Client: The target is a WD_REPEATS_REGION domain-containing protein from Schistosoma, possibly just one domain of it: MAPLTTTVDQYKLSSLPTDGVTAVRFQPGKAAPQFLVASSWDCTVRIYDVASGSQRLFYQHSTPVLDTAFSDTVHVVSGSLDGELKLFDCNTNQSKFCTIE

The starting binder is a nanobody, numbered sequentially along its chain: QVQLVESGGGLVQAGGSLRLSCAVSGRTLDTHFVGWFRQAPGKEREFVATINWIFDYALYADSVKGRFTISRDTAKNMVFLQMNSLKIEDTALYYCAVLAPSPDSNPRLIEEYDYWGQGTQVTVSS

Here is the predicted structure of the unmutated complex.
């Protein structure tokens, strides 16, 4: 695993998405974020460790993922082209369909 | 390749305590969950507890909640199972197991775990 570069504003990541990236968001918090999430046209949501640049977790939608974000430090929300919404729990490695009211 | 070595099993009286250890070596970056499973004589291997190595979050079987605590030491690559208020029903061969990162895998399910130790015996006497 290549170490993260400390040069201006860049991180090198492993296991990159295989199609266009639609969103990149850092984990929320007061300290330097430990994780970031990326959504992609390859139908994946991937969670990377910022310090190492390695992919630690991922999950999938049935269609391209259009946006994603952390809703708190351990939950990720994502939406895909066909209108599918998922809430992913990083603690349990489980996702479920969301209902928005 | 991940290798797992359990230790800390033994004979203990009912109501007593015992601490199991699991040393995890090899490709530790492939470690997502480290869990404990047990197999009592004549029974199938069952889930006891697991810890998310990445997010430091523990899950427990209902039969052990409040009595057992799983924890990790990332510096030593160790996982521990503290077992308190032991019952005769807790007698079993205890196995440490590792689940590598996988989409939507359920860390409570035995079939999800990729690597297994050889087990350490826990015997609870009355």
């Amino acid at each position: 695993m290549a170490p993260l570069t400390t040069t201006v504003d860049q991180y090198k990541l492993s296991s990159l998405p295989t199609d266009g990236v639609t969103a990149v968001r850092f984990q929320p918090g007061k300290a330097a974020p430990q994780f970031l999430v990326a959504s992609s046209w390859d139908c994946t949501v991937r969670i990377y460790d910022v310090a190492s640049g390695s992919q630690r977790l991922f999950y999938q939608h049935s269609t391209p993922v259009l946006d994603t974000a952390f809703s708190d430090t351990v939950h990720v929300v994502s939406g895909s082209l066909d209108g599918e919404l998922k809430l992913f729990d990083c603690n349990t490695n489980q996702s479920k369909f969301c209902t928005i009211e | 390749q991940v290798q797992l070595v359990e230790s800390g099993g033994g004979l203990v009286q009912a109501g007593g305590s015992l601490r199991l250890s699991c040393a995890v070596s090899g490709r530790t970056l492939d470690t997502h969950f480290v869990g404990w499973f047990r197999q009592a004589p004549g029974k199938e291997r069952e889930f006891v507890a697991t810890i998310n190595w990445i997010f430091d979050y523990a899950l427990y079987a209902d039969s052990v909640k409040g009595r057992f605590t799983i924890s990790r030491d990332t510096a030593k690559n160790m996982v521990f199972l503290q077992m308190n208020s032991l019952k005769i029903e807790d007698t079993a061969l205890y196995y440490c197991a590792v689940l590598a990162p996988s989409p939507d895998s359920n860390p409570r399910l035995i079939e999800e775990y990729d690597y297994w130790g050889q087990g350490t015996q826990v015997t609870v006497s009355s």

Consultant: Every structure and outcome here is a computed prediction, and none is an assay measurement.

Client: What's the likely effect of L29M+F33Q?

Consultant: Likely a large loss in binding. In the binder's CDR1, Leu29 grazes target Arg56, while Phe33 rests against target Thr92 and Asn93. The variant cannot be placed reliably. Losing the aromatic ring may matter, but the two changes aren't separated.

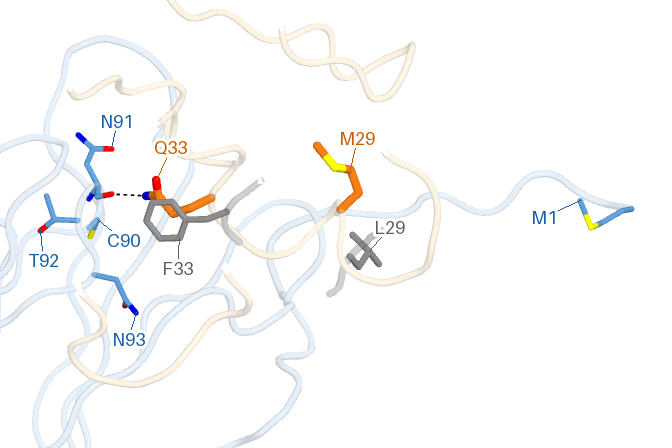
L29M+F33Q near target Thr92 and Asn93, with old side chains gray, new ones orange and target residues blue. In every panel, a dashed line is a polar contact in that particular model; the text follows the consensus of the predictions, so the two can differ.

Client: With T31V+S102G, is binding tightened or loosened?

Consultant: Greatly loosened, by the prediction, with no dependable pose. Binder Thr31 only brushes target Arg56, and Ser102 in CDR3 hydrogen-bonds to target Asn93 through its backbone. Glycine could do that too, so the contacts don't explain the loss.

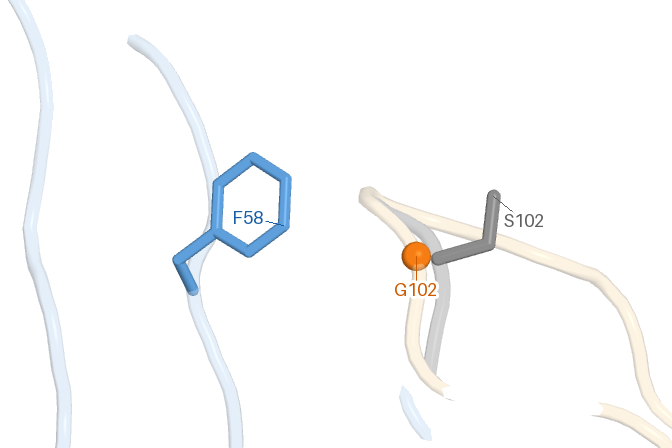
S102G, shown with target Phe58.

Client: Does H32L+A100P bind less well than the reference, still our starting design?

Consultant: No, it is predicted to bind better and becomes the reference. Binder Leu32 lies against target Leu57 and Asn93, as histidine did, and position 100 has no lasting contact either way. Leucine may suit its greasy neighbor better, or proline may stiffen CDR3.

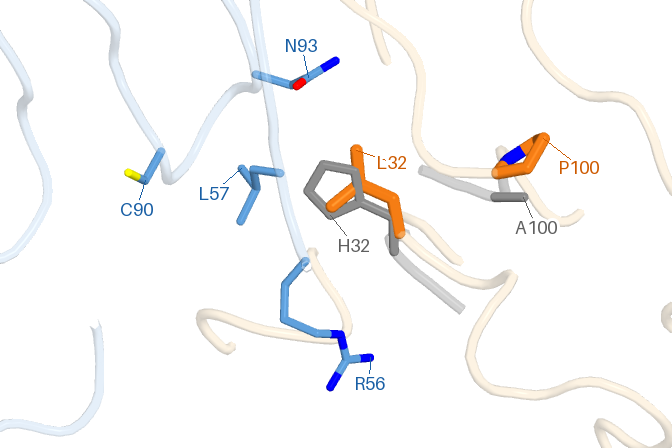
H32L+A100P near target Leu57 and Asn93.

Client: What's the likely effect of W53M+Y57R?

Consultant: Likely a large loss. In CDR2, methionine gives up Trp53's light touch on target Arg56. Arg57 meets target Asn91 as tyrosine did, and binder Leu59 gains contact with target Thr92. The contacts hardly account for the drop, though two rigid rings give way to flexible chains.

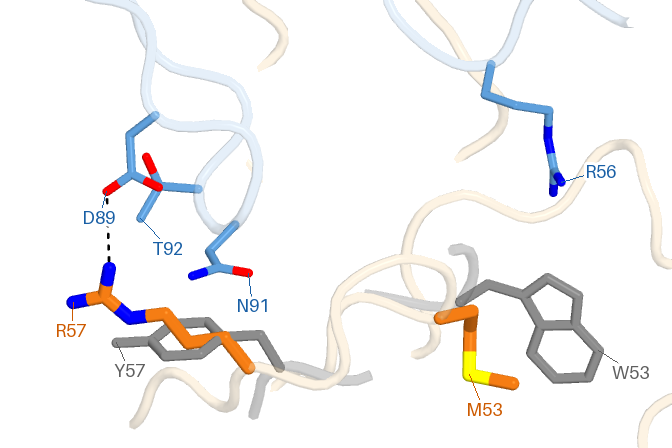
W53M+Y57R near target Arg56, Asn91 and Thr92.

Client: Does L29I+P101I+N106R tighten or loosen binding?

Consultant: Loosens it, going by the model. Binder Ile29 gains a backbone hydrogen bond to target Arg56, Ile101 presses on target Arg56 and Phe58 where proline only grazed them, and position 106 still skims target Gln94. Binder Tyr57 also reaches target Thr92. However, binder Ser105 loses its backbone bond to target Asn93, which may outweigh those additions.

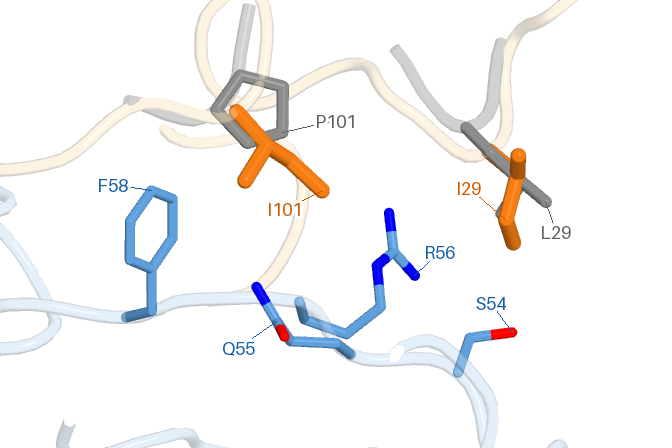
L29I and P101I near target Arg56 and Phe58.

Client: Does L29N+F55Y bind less well than the reference?

Consultant: Yes, less well, as modelled. Binder Asn29 trades a faint contact with target Arg56 for a hydrogen bond to target Ser54. Binder Phe55 sits among target Phe35, Leu57, Val74 and Cys90, and tyrosine loses the Leu57 contact. Its hydroxyl may fit poorly in that hydrophobic patch.

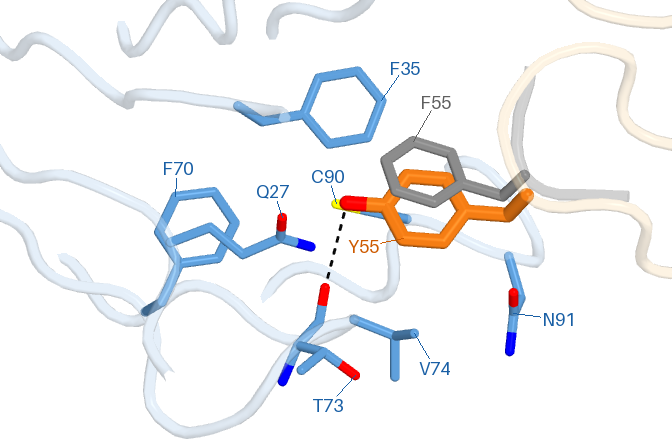
F55Y near target Phe35, Val74 and Cys90.

Client: What's the likely effect of L99M+S102G?

Consultant: Likely a gain, and both carry forward. Binder Met99 just reaches target Asn93, which leucine did not, and Gly102 keeps the backbone bond to it. Binder Pro101 settles against target Arg56 and Phe58, and Tyr57 against target Thr92, although binder Phe33 and the Ser105 side chain let go of Asn93. The loop may seat better overall. Glycine at 102 is evidently tolerable in this setting.

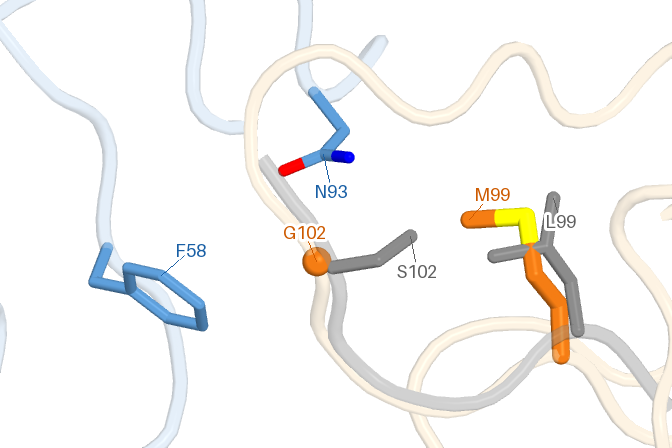
L99M+S102G near target Phe58 and Asn93.

Client: With P101I+P103I, is binding tightened or loosened?

Consultant: Loosened, by the look of the prediction. Binder Ile101 keeps proline's contacts with target Arg56 and Phe58, while Ile103 keeps Phe58 and adds target Gln60. Binder Leu29 and Ser105 gain hydrogen bonds, though Leu29 leaves target Ser54. Contacts alone don't explain the loss, so perhaps the prolines hold CDR3 in shape.

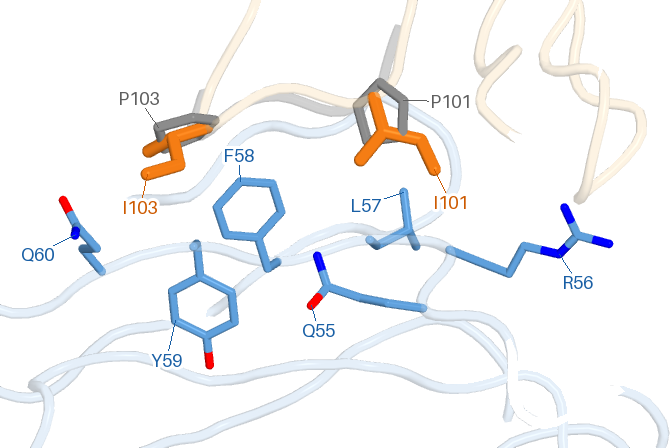
P101I+P103I beside target Arg56, Phe58 and Gln60.

Client: Does F55Y+G102P+P107E bind less well than the reference?

Consultant: Yes, far less well by prediction, and no credible pose emerges. Binder position 55 again brings a hydroxyl to the hydrophobic patch. Proline at 102 removes a backbone NH and could disturb the bond to target Asn93. Glu107 puts a charge where proline skimmed target Thr92 and Gln94. Any of these could contribute.

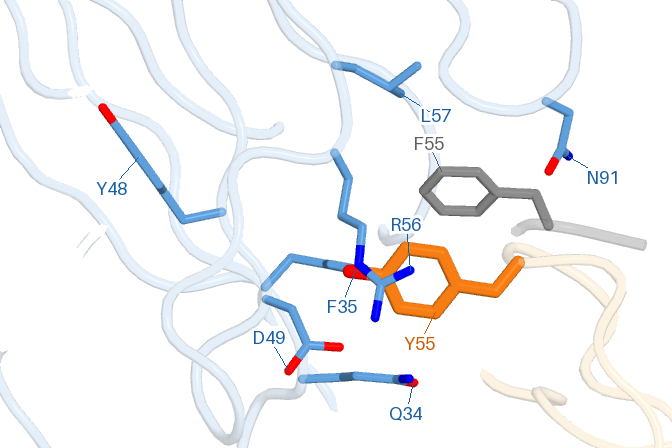
F55Y, shown with target Phe35, Arg56 and Leu57.

Client: What's the likely effect of T31V+G102S+N106L?

Consultant: Likely a gain, making this the reference. Binder Val31 turns a passing contact with target Arg56 into a backbone hydrogen bond, and binder Thr28 forms another. The restored Ser102 keeps the backbone bond to target Asn93, and binder Ser105 regains its side-chain bond there. Leu106, like asparagine, only skims target Gln94. T31V also appeared in a large predicted loss, so its surroundings seem to matter.

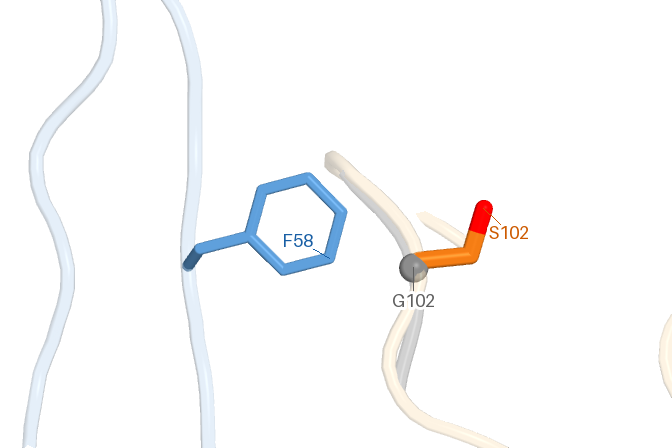
G102S, shown with target Phe58.

Client: Is binding tightened or loosened by V31E+F33Y+P101I?

Consultant: Sharply loosened, the model suggests, with no trustworthy pose. The changes hit binder Val31, bonded to target Arg56, Phe33, against target Thr92, and Pro101, against target Arg56 and Phe58. Glutamate near an arginine sounds attractive, but the existing bond uses the backbone and needs no charge. The cause isn't isolated.

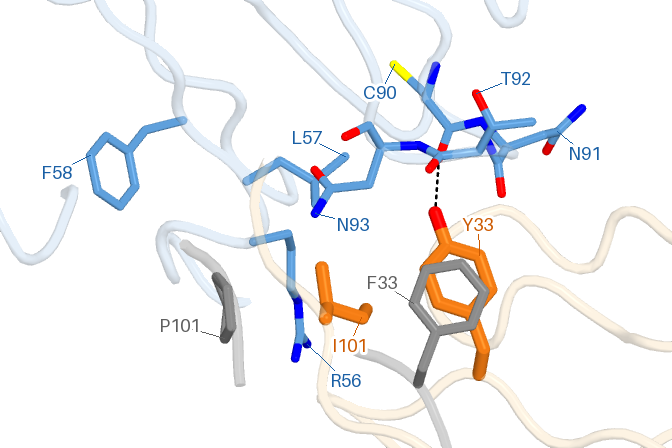
F33Y and P101I near target Arg56, Phe58 and Thr92.

Client: Does D104N+S105Y bind less well than the reference?

Consultant: Yes, it is expected to. Binder Asp104 hydrogen-bonds to both backbone and side chain of target Ser95, while asparagine here only hovers nearby. Tyr105 keeps the backbone bonds to target Asn93 and Gln94 but loses serine's side-chain bond to Asn93. Binder Leu106 moves closer to Gln94, apparently without compensating.

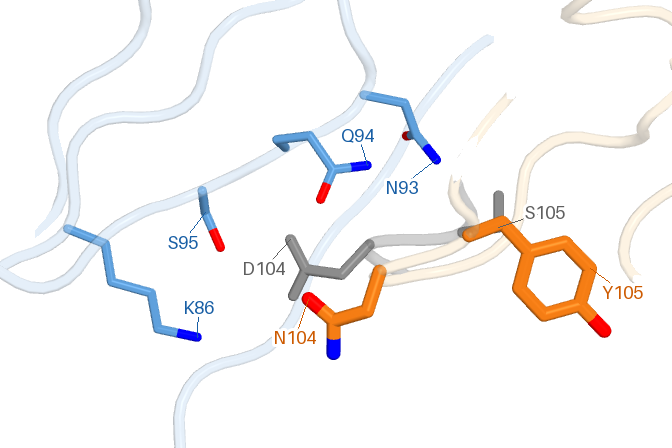
D104N+S105Y near target Asn93, Gln94 and Ser95.

Client: What's the likely effect of D104V+S105T?

Consultant: Likely a large loss, leaving the pose unresolved. The valine side chain cannot replace binder Asp104's bonds to target Ser95. Both new residues also branch close to the backbone, which might distort the stretch that bonds to target Asn93 and Gln94.

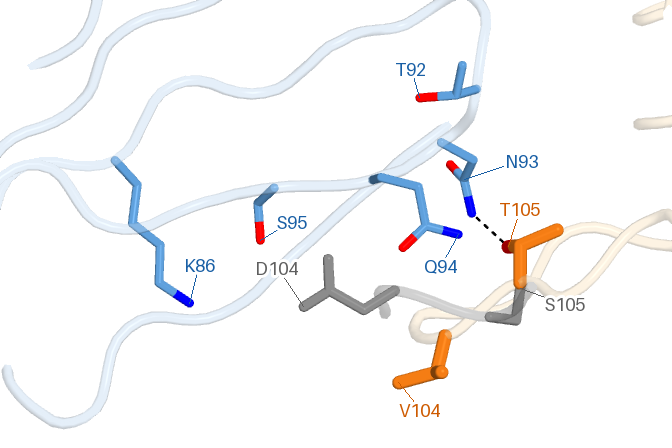
D104V+S105T near target Asn93, Gln94 and Ser95.

Client: With L32I+N52K+F55V, is binding tightened or loosened?

Consultant: Much loosened, as computed, and the binder finds no convincing position. Its Asn52 bonds to the backbone of target Cys90 and Asn91, where lysine is probably too long. Valine would fill less of the hydrophobic patch than Phe55, and isoleucine reshapes the side chain facing target Leu57 and Asn93. Their shares are unknown.

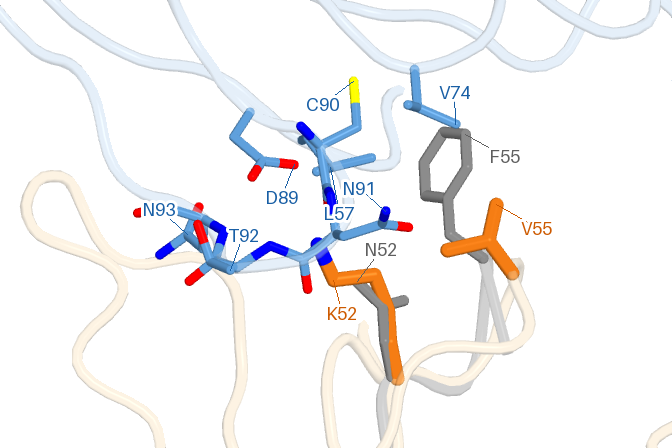
N52K and F55V, laid onto the earlier design's pose, near target Leu57, Val74, Cys90 and Asn91.

Client: Does D104N+S105G+L106N bind less well than the reference?

Consultant: No, about as well by prediction, so the reference stays. Binder Asn104 keeps the bond to target Ser95's side chain but not its backbone. Gly105 retains the backbone bonds to target Asn93 and Gln94 without serine's extra one, Asn106 still skims Gln94, and binder Phe33 regains Asn93. The charge at 104 thus seems dispensable here, and the earlier D104N loss may reflect its bulky tyrosine neighbor.

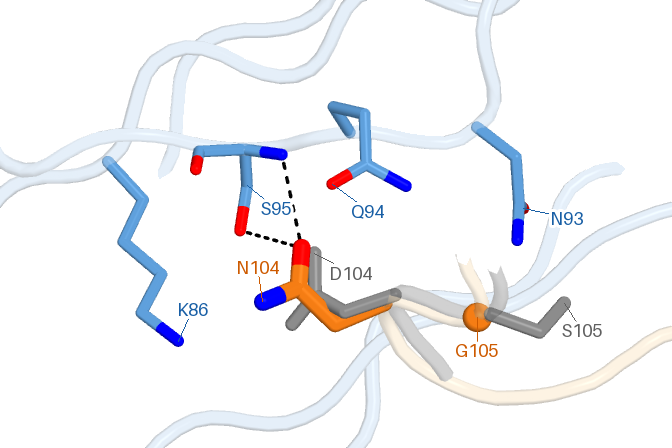
D104N+S105G near target Asn93, Gln94 and Ser95.

Client: What's the likely effect of Y57N+L106N?

Consultant: Likely a large loss. Binder Asn57 keeps tyrosine's contact with target Asn91 but loses Thr92, while position 106 still skims target Gln94. The bonds from binder Thr28 to target Arg56 and from the Ser105 side chain to target Asn93 also go. L106N was tolerated in the previous trial, so the missing ring is the likelier cause.

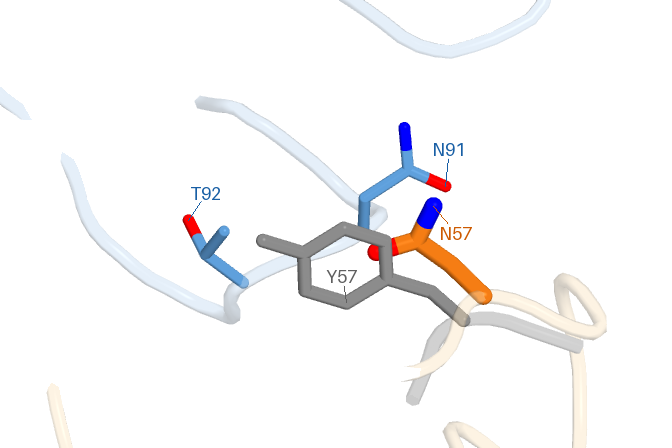
Y57N near target Asn91 and Thr92.

Client: Which design is best overall?

Consultant: The one carrying T31V+H32L+L99M+A100P+N106L, with Ser102 restored. It is predicted to bind far better than the start, with a confidently modelled interface.

Its sequence is: QVQLVESGGGLVQAGGSLRLSCAVSGRTLDVLFVGWFRQAPGKEREFVATINWIFDYALYADSVKGRFTISRDTAKNMVFLQMNSLKIEDTALYYCAVMPPSPDSLPRLIEEYDYWGQGTQVTVSS

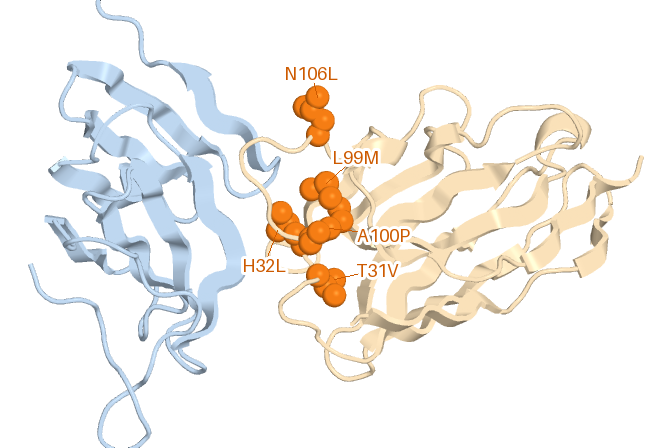
The final complex, with target pale blue, binder pale orange and side chains differing from the start as orange spheres.

Client: What does this target want from a binder?

Consultant: The predictions favor hydrophobic cover for target Phe35, Leu57, Val74 and Cys90, chiefly from binder Phe55, helped by Ile54 and Leu32. They favor aromatic Phe33 and Tyr57 over target Asn91 and Thr92, and a short polar Asn52 for the neighboring target backbone.

They also favor binder backbone bonds, from 28 and 31 to target Arg56, from 102 to target Asn93, and from 105 to Asn93 and Gln94. In CDR3, that goes with prolines at 101 and 103 against target Phe58, serine or glycine at 102 and 105, and a hydrogen-bonding side chain at 104 for target Ser95, preferably aspartate.

They disfavor variants that replace Leu29, those prolines or the aromatic residues, even with tyrosine for phenylalanine, or that put a bulky or branched residue at 105. Since the changes came in groups, each preference is an inference, and extra contacts alone don't ensure better predicted binding.